# Fitting an antibody to ribosomal protein eL13

How does an antibody grip a small protein crowded with charged side chains? Covering a charge strips away its water, a cost that a well-placed partner can repay. Covering a nonpolar group is easier, provided the shapes fit. We face this problem with large ribosomal subunit protein eL13, from a Candidatus Bathyarchaeota archaeon. Every structure and binding effect here is a computed estimate that experiments would have to confirm.

Here is the target, possibly a single domain: MSIKAVVYRGRRKRFGKGFSVGELKAAGLSVREALALKIPVDVRRRTSHEENIRVLREYIAIVSRKEGLKEPAPSIGSGGSD

Here is our starting antibody Fv: VH: QVQLVQSGAEVKKPGSSVKVSCKASGGTLSRSLVSWVRQAPGQGLEWMGWIISYFDVDNYAQKFQGRVIITADESSNTAYMELNSLKSEDTAVYYCAKQPRPTLDSSGKFVGGALDIWGQGTMVTVSS VL: DIVLTQTPLSLPVSLGDQASISCRSSQSFVDSNGNTYLHWYLQKPGQSPKLLIYKVSNRASGVPDRFSGSGSGTDFTLKISRVEAEDLGVYFCSQAGQNLQTTFGAGTKLELK

The predicted pose of the binder on its target:
Amino acid sequence: MSIKAVVYRGRRKRFGKGFSVGELKAAGLSVREALALKIPVDVRRRTSHEENIRVLREYIAIVSRKEGLKEPAPSIGSGGSD
Amino acid sequence: QVQLVQSGAEVKKPGSSVKVSCKASGGTLSRSLVSWVRQAPGQGLEWMGWIISYFDVDNYAQKFQGRVIITADESSNTAYMELNSLKSEDTAVYYCAKQPRPTLDSSGKFVGGALDIWGQGTMVTVSS
Amino acid sequence: DIVLTQTPLSLPVSLGDQASISCRSSQSFVDSNGNTYLHWYLQKPGQSPKLLIYKVSNRASGVPDRFSGSGSGTDFTLKISRVEAEDLGVYFCSQAGQNLQTTFGAGTKLELK
Repeated sequence: MSIKAVVYRGRRKRFGKGFSVGELKAAGLSVREALALKIPVDVRRRTSHEENIRVLREYIAIVSRKEGLKEPAPSIGSGGSD
Repeated sequence: QVQLVQSGAEVKKPGSSVKVSCKASGGTLSRSLVSWVRQAPGQGLEWMGWIISYFDVDNYAQKFQGRVIITADESSNTAYMELNSLKSEDTAVYYCAKQPRPTLDSSGKFVGGALDIWGQGTMVTVSS
Repeated sequence: DIVLTQTPLSLPVSLGDQASISCRSSQSFVDSNGNTYLHWYLQKPGQSPKLLIYKVSNRASGVPDRFSGSGSGTDFTLKISRVEAEDLGVYFCSQAGQNLQTTFGAGTKLELK
């Protein structure tokens, strides 16, 4: 299961096929990077929605944070520069 | 207003597995961080892990790595915790609890809120 | 790993007393906005834990103002200005810092003398 972009038909919000290239760029991703992160891309959609950009930033942050939590265990745990 | 309702008490034998459900009503868990916390009789709270169902991302406390599986079904608005290879020391009340939707701080790092909504707890007893 | 040490582990009181519970962390944890994600929970007998204080000093909805939280760095305190019977139970501090991992203190049992 992958994260979902929202799109609008009039005032109605629904899930679309993927994030637009503009949304990816605003979140700091290339299409290639997005596909490597299993982010669905819709290269034909030209809209750019702020909530989709925010979702992309949240996803990137959570994936990076989770990998940081799995770092090899150093021996030191107190008062550090973590 | 979100409410969390957990599955009923279970009695299990050592070496078996248990799967506890946590169904939300009155709101969606979609982007919320759902944690599982256990409490052995007379003991303190022990965090086991979390899931964010919208991202299908989970994370576990080191103590439970390899034994716990946390999943979610977004369509039924239900989270699950499965604990394998049960031992008598796993006898506890198991809680699901919701954190507010994680947000980014000004440096782009995730920050988590408190566990503001708790399920009623599920007693799991492991005995021969 | 962040370790939270609560003192005392048991706090006998009379109704109407002031009560003070300490939570000390093994390291400081402050986000880029200056927030510390140190929280307090009360678990009354036979109940699930309930959020009492979030981010050091903010009372959760419905929590009486006789509860106050304070602290900075590694030292945090929960105070009850006048203990009432419904305040009895076990108090837990917790942190949910930058790594989205939660740890709990061992708990402080507030009980009648």

Numbering runs sequentially along each chain. We compare each mutant with the parent sequence, meaning the best design so far.

## Heavy-chain D56->N + L104->I

We begin without a reliable docked structure, so we cannot say what D56 in CDR-H2 or L104 in CDR-H3 touches. With D56->N + L104->I in place, the binder is predicted to bind about the same. Removing a charge and moving a methyl branch leaves the pose unresolved, and we keep the parent.

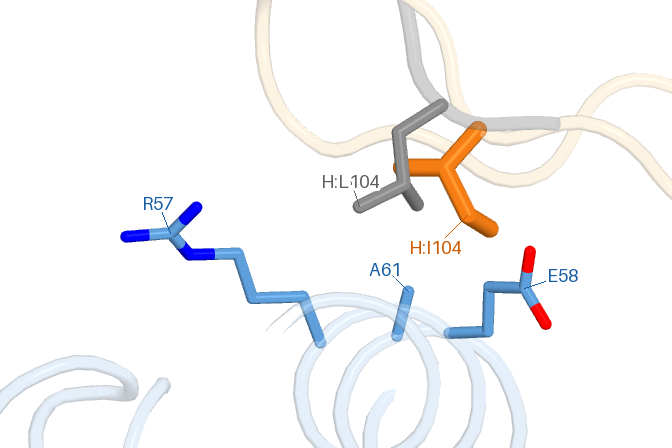
Heavy-chain L104->I with target R57, E58 and A61; close-ups show old side chains in gray, new ones in orange and target residues in blue. Here and below, any dashes link polar atoms that lie close in one sampled model; the text counts only contacts that most of the models share.

## Heavy-chain Y54->I + light-chain Q101->F

Y54 sits in CDR-H2 and Q101 in CDR-L3, neither with known partners. The change is predicted to hurt binding. One loop loses an aromatic ring and the other gains one, but no dependable pose emerges to tell us which matters.

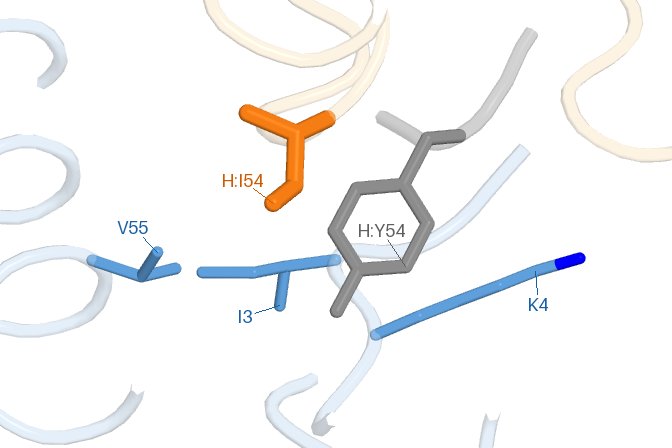
Heavy-chain Y54->I with target I3, K4 and V55.

## Heavy-chain D56->E + F110->Y

We return to D56 and add F110 of CDR-H3, whose contacts are also unknown. For predicted binding, this pair is roughly neutral. A longer acid and an extra hydroxyl are modest changes, and the docking remains uncertain. The parent stays.

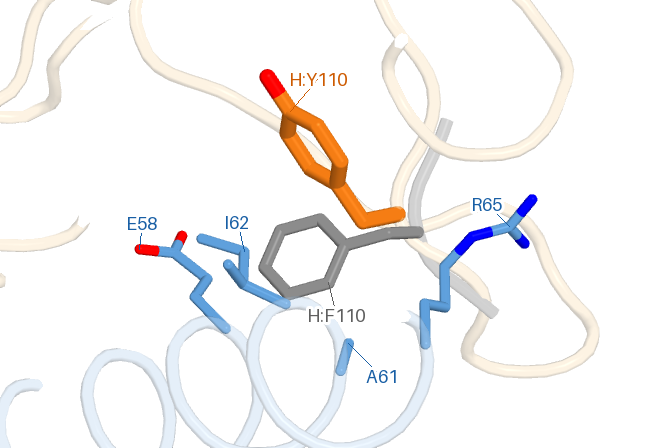
Heavy-chain F110->Y with target E58, A61, I62 and R65.

## Heavy-chain R31->L + L104->K

R31 belongs to CDR-H1 and, like L104, cannot yet be placed on the target. These mutations render the binder less potent in the prediction. They effectively move a positive charge from CDR-H1 to CDR-H3, though we have no trustworthy contacts to explain the cost.

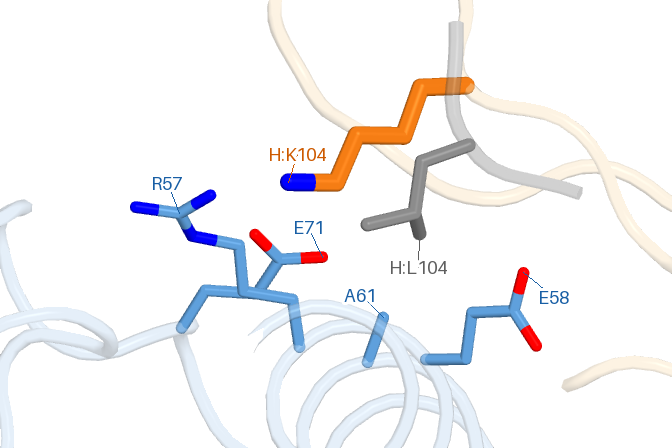
Heavy-chain L104->K with target R57, E58, A61 and E71.

## Heavy-chain Y54->I + light-chain Q101->K

We revisit these two unplaced residues, now putting a positive charge in CDR-L3. The mutant's predicted binding underperforms the parent sequence, again without a settled pose. Both mutants carrying heavy-chain Y54->I fall behind, which casts suspicion on it, although both also lose light-chain Q101.

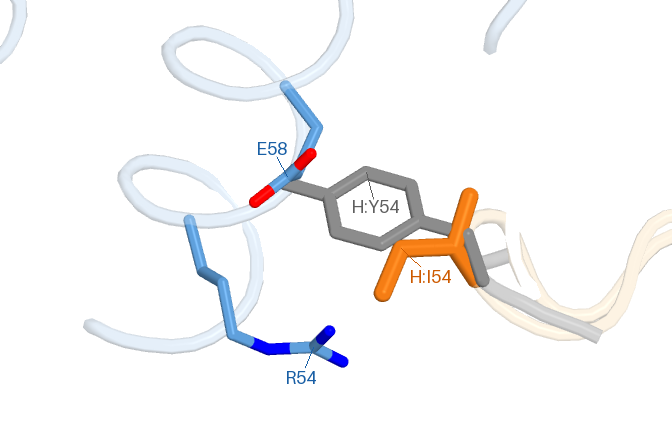
Heavy-chain Y54->I with target R54 and E58, the old binder laid onto the new pose.

## Heavy-chain R101->F + light-chain N99->L

R101 in CDR-H3 and N99 in CDR-L3 are polar residues with no assigned contacts. Replacing them has essentially no effect on computed binding. The added hydrophobic surface yields no clear pose, so we retain the parent.

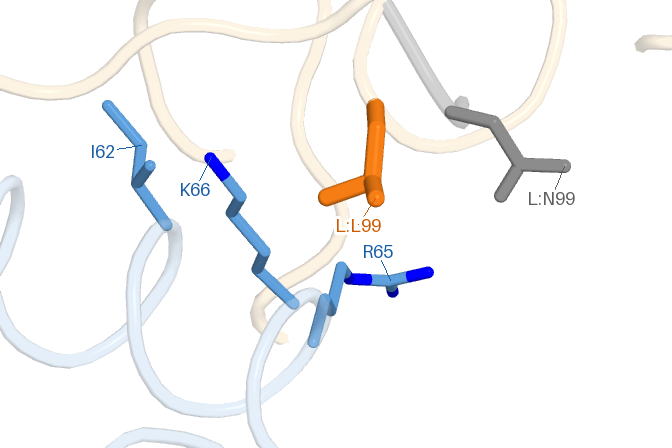
Light-chain N99->L with target I62, R65 and K66, the old binder laid onto the new pose.

## Heavy-chain Y54->R + D56->V

Both mutations fall in CDR-H2, whose partners remain unknown. With them in place, the binder is expected to bind worse. The loop becomes more positive and again loses its tyrosine, but the uncertain docking prevents a structural explanation.

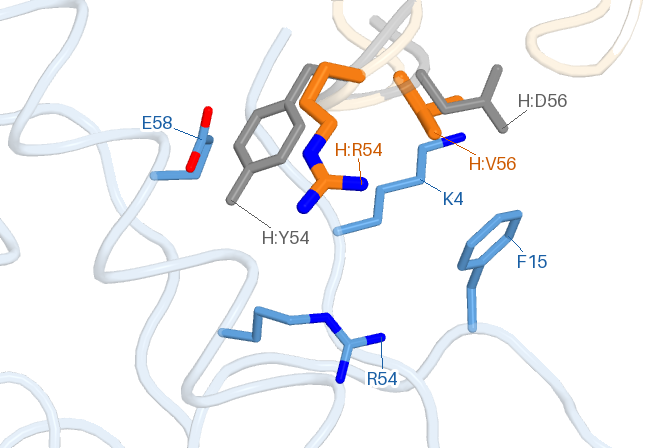
Heavy-chain Y54->R + D56->V with target K4, F15, R54 and E58, the old binder laid onto the new pose.

## Heavy-chain D58->L + light-chain N99->L

Neither D58 in CDR-H2 nor N99 has an established contact. This change hurts predicted binding, and the pose stays ambiguous. Light-chain N99->L also appears in a neutral pair, so heavy-chain D58->L may be responsible, though that earlier partner could have masked a cost.

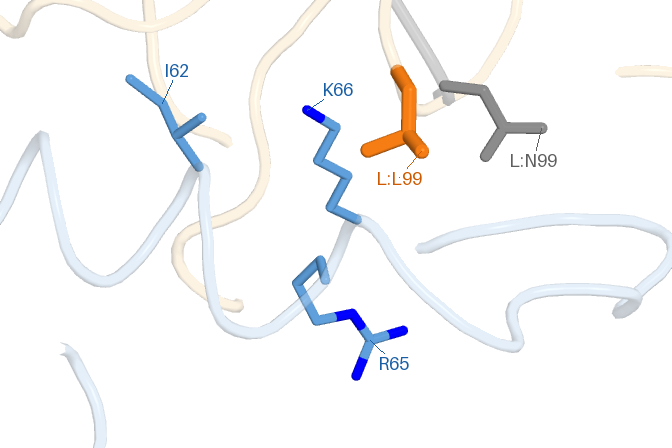
Light-chain N99->L with target I62, R65 and K66, the old binder laid onto the new pose.

## Heavy-chain R31->H + light-chain L100->S

We pair R31 with L100 of CDR-L3, both still unplaced. For modelled binding, the mutations are detrimental. They give up a dependable positive charge and a nonpolar side chain, and without a credible pose we cannot separate those losses.

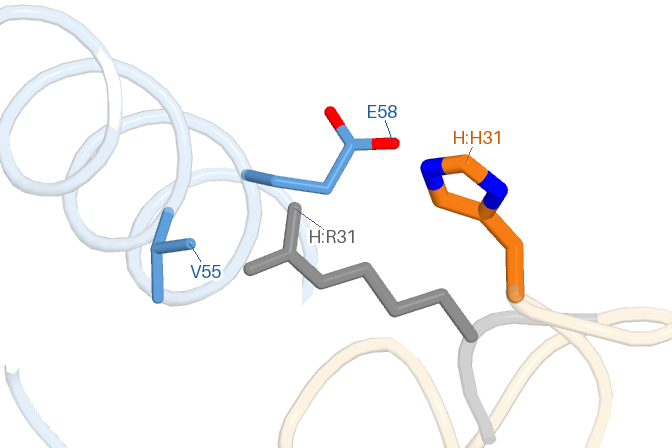
Heavy-chain R31->H with target V55 and E58.

## Light-chain Q98->H + N99->D

These neighboring CDR-L3 amides have no known partners in the parent. The mutations render the binder more potent in the prediction, and this mutant becomes the parent sequence.

Now we have a pose to read. Light-chain D99 forms a salt bridge with target R65 and rests against target L69, while light-chain H98 makes no consistent contact. Pairing an acid with that helical arginine plausibly anchors the loop, although histidine could contribute indirectly.

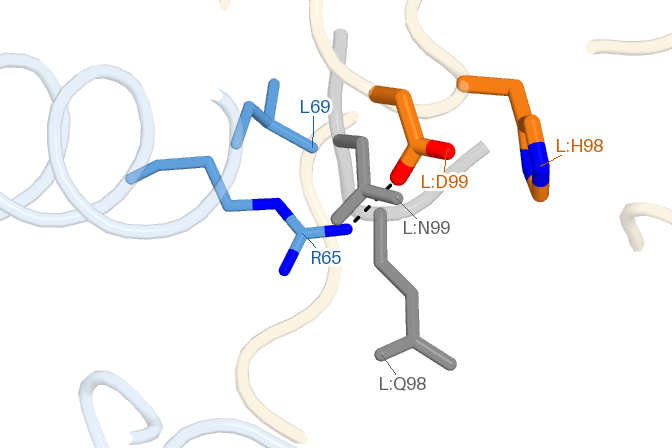
Light-chain Q98->H + N99->D with target R65 and L69.

## Heavy-chain F110->Q + light-chain D99->E

In our new parent, heavy-chain F110 lies against target A61, I62 and R65, while light-chain D99 pairs with R65 and touches L69. The mutant's predicted binding underperforms the parent.

Heavy-chain Q110 only grazes target R65. Light-chain E99 keeps target L69 but loses the salt bridge, so the right charge alone seems insufficient. Heavy-chain L104 gains target I62, and the light-chain G97 backbone hydrogen-bonds to target R65, apparently without making up for the lost ring and ion pair.

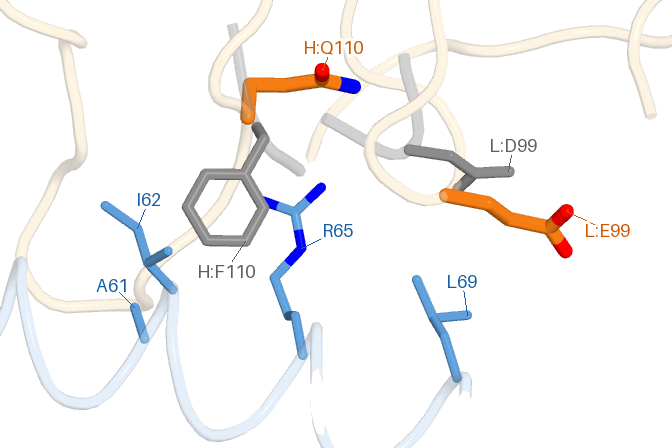
Light-chain D99->E + heavy-chain F110->Q with target A61, I62, R65 and L69.

## Heavy-chain F55->L + P102->I

F55 in CDR-H2 contacts target I3, E58, Y59 and I62, while P102 in CDR-H3 just brushes I62. The pair greatly improves predicted binding, and we carry it forward as the parent sequence.

Heavy-chain L55 keeps target I3, E58 and Y59, exchanging I62 for V55, and heavy-chain I102 settles against target E58. Nearby, heavy-chain W50 picks up target I62. Heavy-chain Y54 gives up a hydrogen bond to the target K4 backbone, instead touching and hydrogen-bonding to target E58. Perhaps the smaller leucine lets its neighbors seat better while isoleucine adds packing, but we cannot divide the credit.

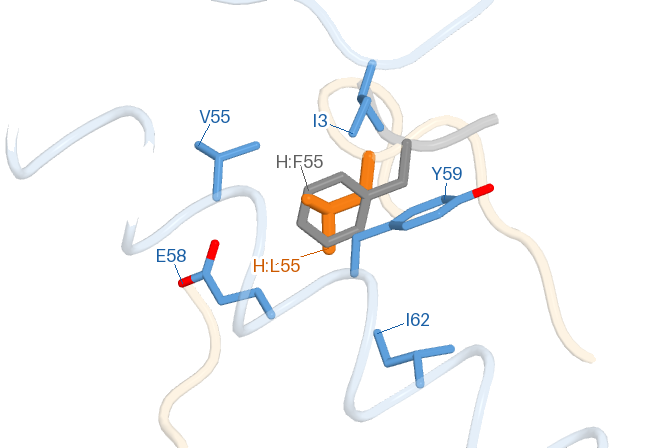
Heavy-chain F55->L with target I3, V55, E58, Y59 and I62.

## Heavy-chain D58->G + light-chain L100->P

Heavy-chain D58 hydrogen-bonds through its backbone to target K66, and light-chain L100 leans on target R65 and K66. With these mutations in place, the binder is predicted to bind far worse.

We lose the reliable pose altogether. Glycine loosens a backbone, whereas proline restricts one and has less reach than leucine. Either could disturb the fit around target K66.

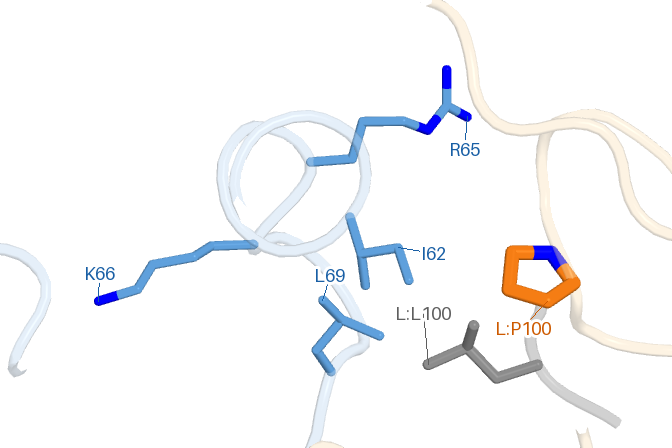
Light-chain L100->P with target I62, R65, K66 and L69.

## Heavy-chain L55->F + G108->L

L55 nestles among target I3, V55, E58 and Y59, while G108 in CDR-H3 hardly reaches target A61. This change hurts computed binding severely.

The pose shifts, and restored heavy-chain F55 misses target V55. Heavy-chain L108 contacts target E58, A61, I62 and R65, with a backbone hydrogen bond to E58. Heavy-chain E74 also gains a salt bridge to target K4. But heavy-chain Y54 loses its hold on target E58, and heavy-chain D105 approaches that same acid. The extra bulk probably displaces a better arrangement, despite the new contacts.

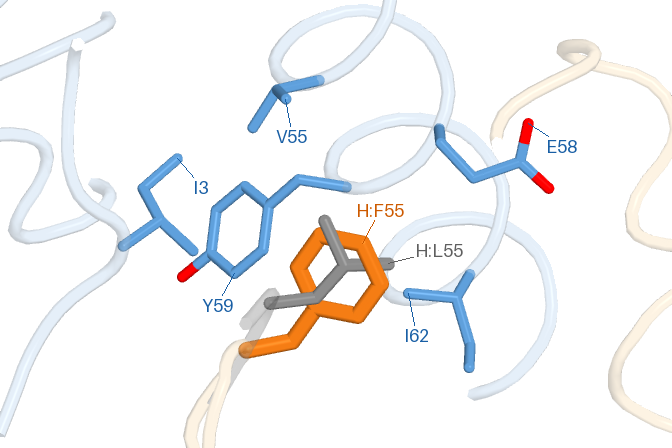
Heavy-chain L55->F with target I3, V55, E58, Y59 and I62.

## Heavy-chain R101->Y + light-chain L100->M

Heavy-chain R101 bridges target E51 and E58, while lying against the like-charged target R54. Light-chain L100 covers target R65 and K66. For predicted binding, this pair is highly detrimental.

No dependable pose survives. Tyrosine cannot replace two salt bridges, and methionine may fit differently from leucine. The earlier pair containing heavy-chain R101->F is neutral, but its parent has no settled interface to lose.

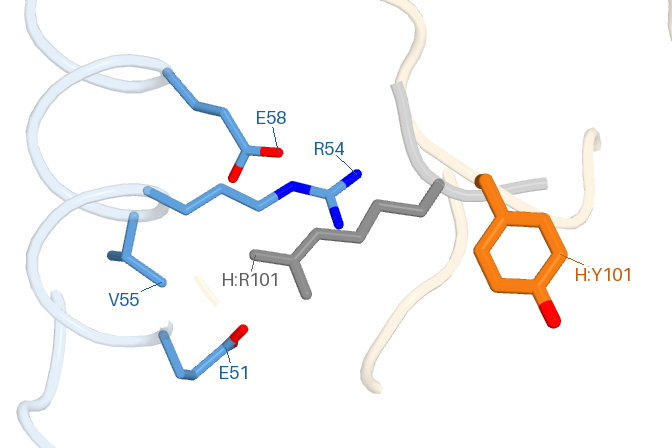
Heavy-chain R101->Y with target E51, R54, V55 and E58, the mutant laid onto the earlier design's pose.

## Heavy-chain V57->E + light-chain D99->N

Heavy-chain V57, in CDR-H2, sits against target Y59 and I62, and light-chain D99 holds target R65 and L69. These mutations render the binder much less potent in the prediction.

The docking becomes uncertain again. We have put a charge at a hydrophobic contact and removed one from a salt bridge, and either could explain the loss.

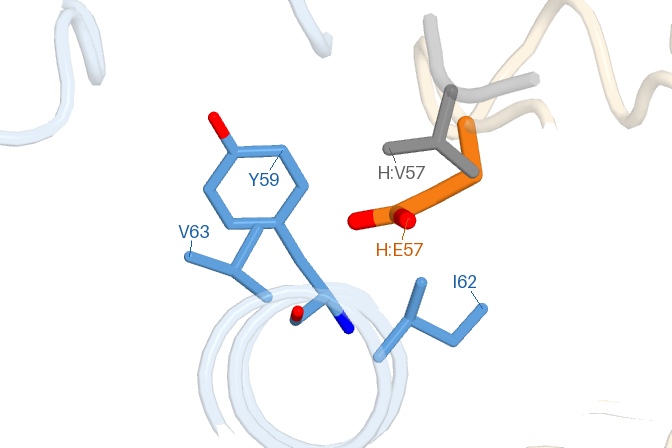
Heavy-chain V57->E with target Y59, I62 and V63, the mutant laid onto the earlier design's pose.

## Heavy-chain Y54->S + light-chain L100->I

Heavy-chain Y54 touches target V55 and hydrogen-bonds to target E58, while light-chain L100 rests on target R65 and K66. The mutant's predicted binding underperforms the parent sequence.

In a different pose, heavy-chain S54 touches target E58 and makes a backbone hydrogen bond to target R54. Light-chain I100 has no lasting contact. Serine lacks tyrosine's reach and isoleucine branches closer to the backbone than leucine, so both may fit less well.

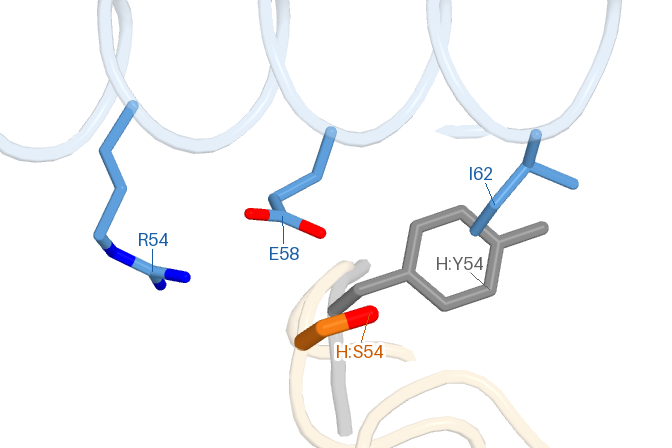
Heavy-chain Y54->S with target R54, E58 and I62, the old binder laid onto the new pose.

## What this target asks of a binder

Our best design combines light-chain Q98->H + N99->D with heavy-chain F55->L + P102->I. Its predicted binding is far better than the starting antibody's, with moderate confidence in the interface.

Here is its sequence: VH: QVQLVQSGAEVKKPGSSVKVSCKASGGTLSRSLVSWVRQAPGQGLEWMGWIISYLDVDNYAQKFQGRVIITADESSNTAYMELNSLKSEDTAVYYCAKQPRITLDSSGKFVGGALDIWGQGTMVTVSS VL: DIVLTQTPLSLPVSLGDQASISCRSSQSFVDSNGNTYLHWYLQKPGQSPKLLIYKVSNRASGVPDRFSGSGSGTDFTLKISRVEAEDLGVYFCSQAGHDLQTTFGAGTKLELK

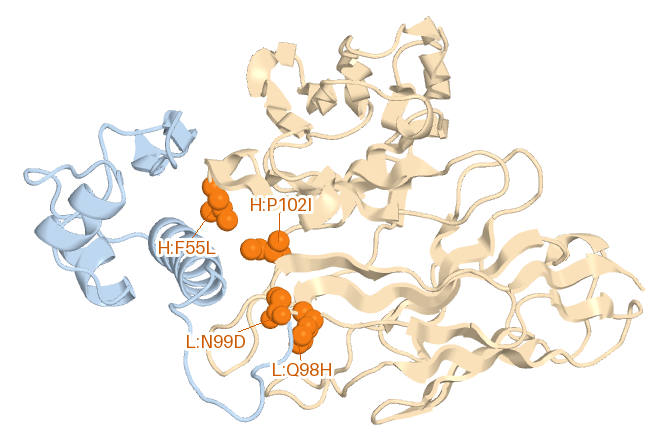
The final complex, with the target in pale blue, the binder in pale orange and side chains that differ from the start as orange spheres.

The predictions favor complementary charges flanking a hydrophobic center. At one end, heavy-chain R31 pairs with target E51, and heavy-chain R101 with both E51 and E58. At the other, the short acid of light-chain D99 meets target R65, while light-chain L100 lies along target R65 and K66.

Between them, the models favor compact nonpolar side chains at heavy-chain L55 and V57, against target I3, V55, Y59 and I62. The rings of heavy-chain W50 and F110 cover target I62. Heavy-chain I102 and L104 pack around target E58, which also takes a hydrogen bond from heavy-chain Y54.

Because every mutation comes in a pair, our cautions are inferences. The predictions argue against removing those flanking charges, lengthening light-chain D99 or replacing heavy-chain Y54 or light-chain L100. On the heavy chain, they also disfavor glycine at 58, added bulk at 55 and 108, and polar replacements at the hydrophobic contacts of 57 and 110.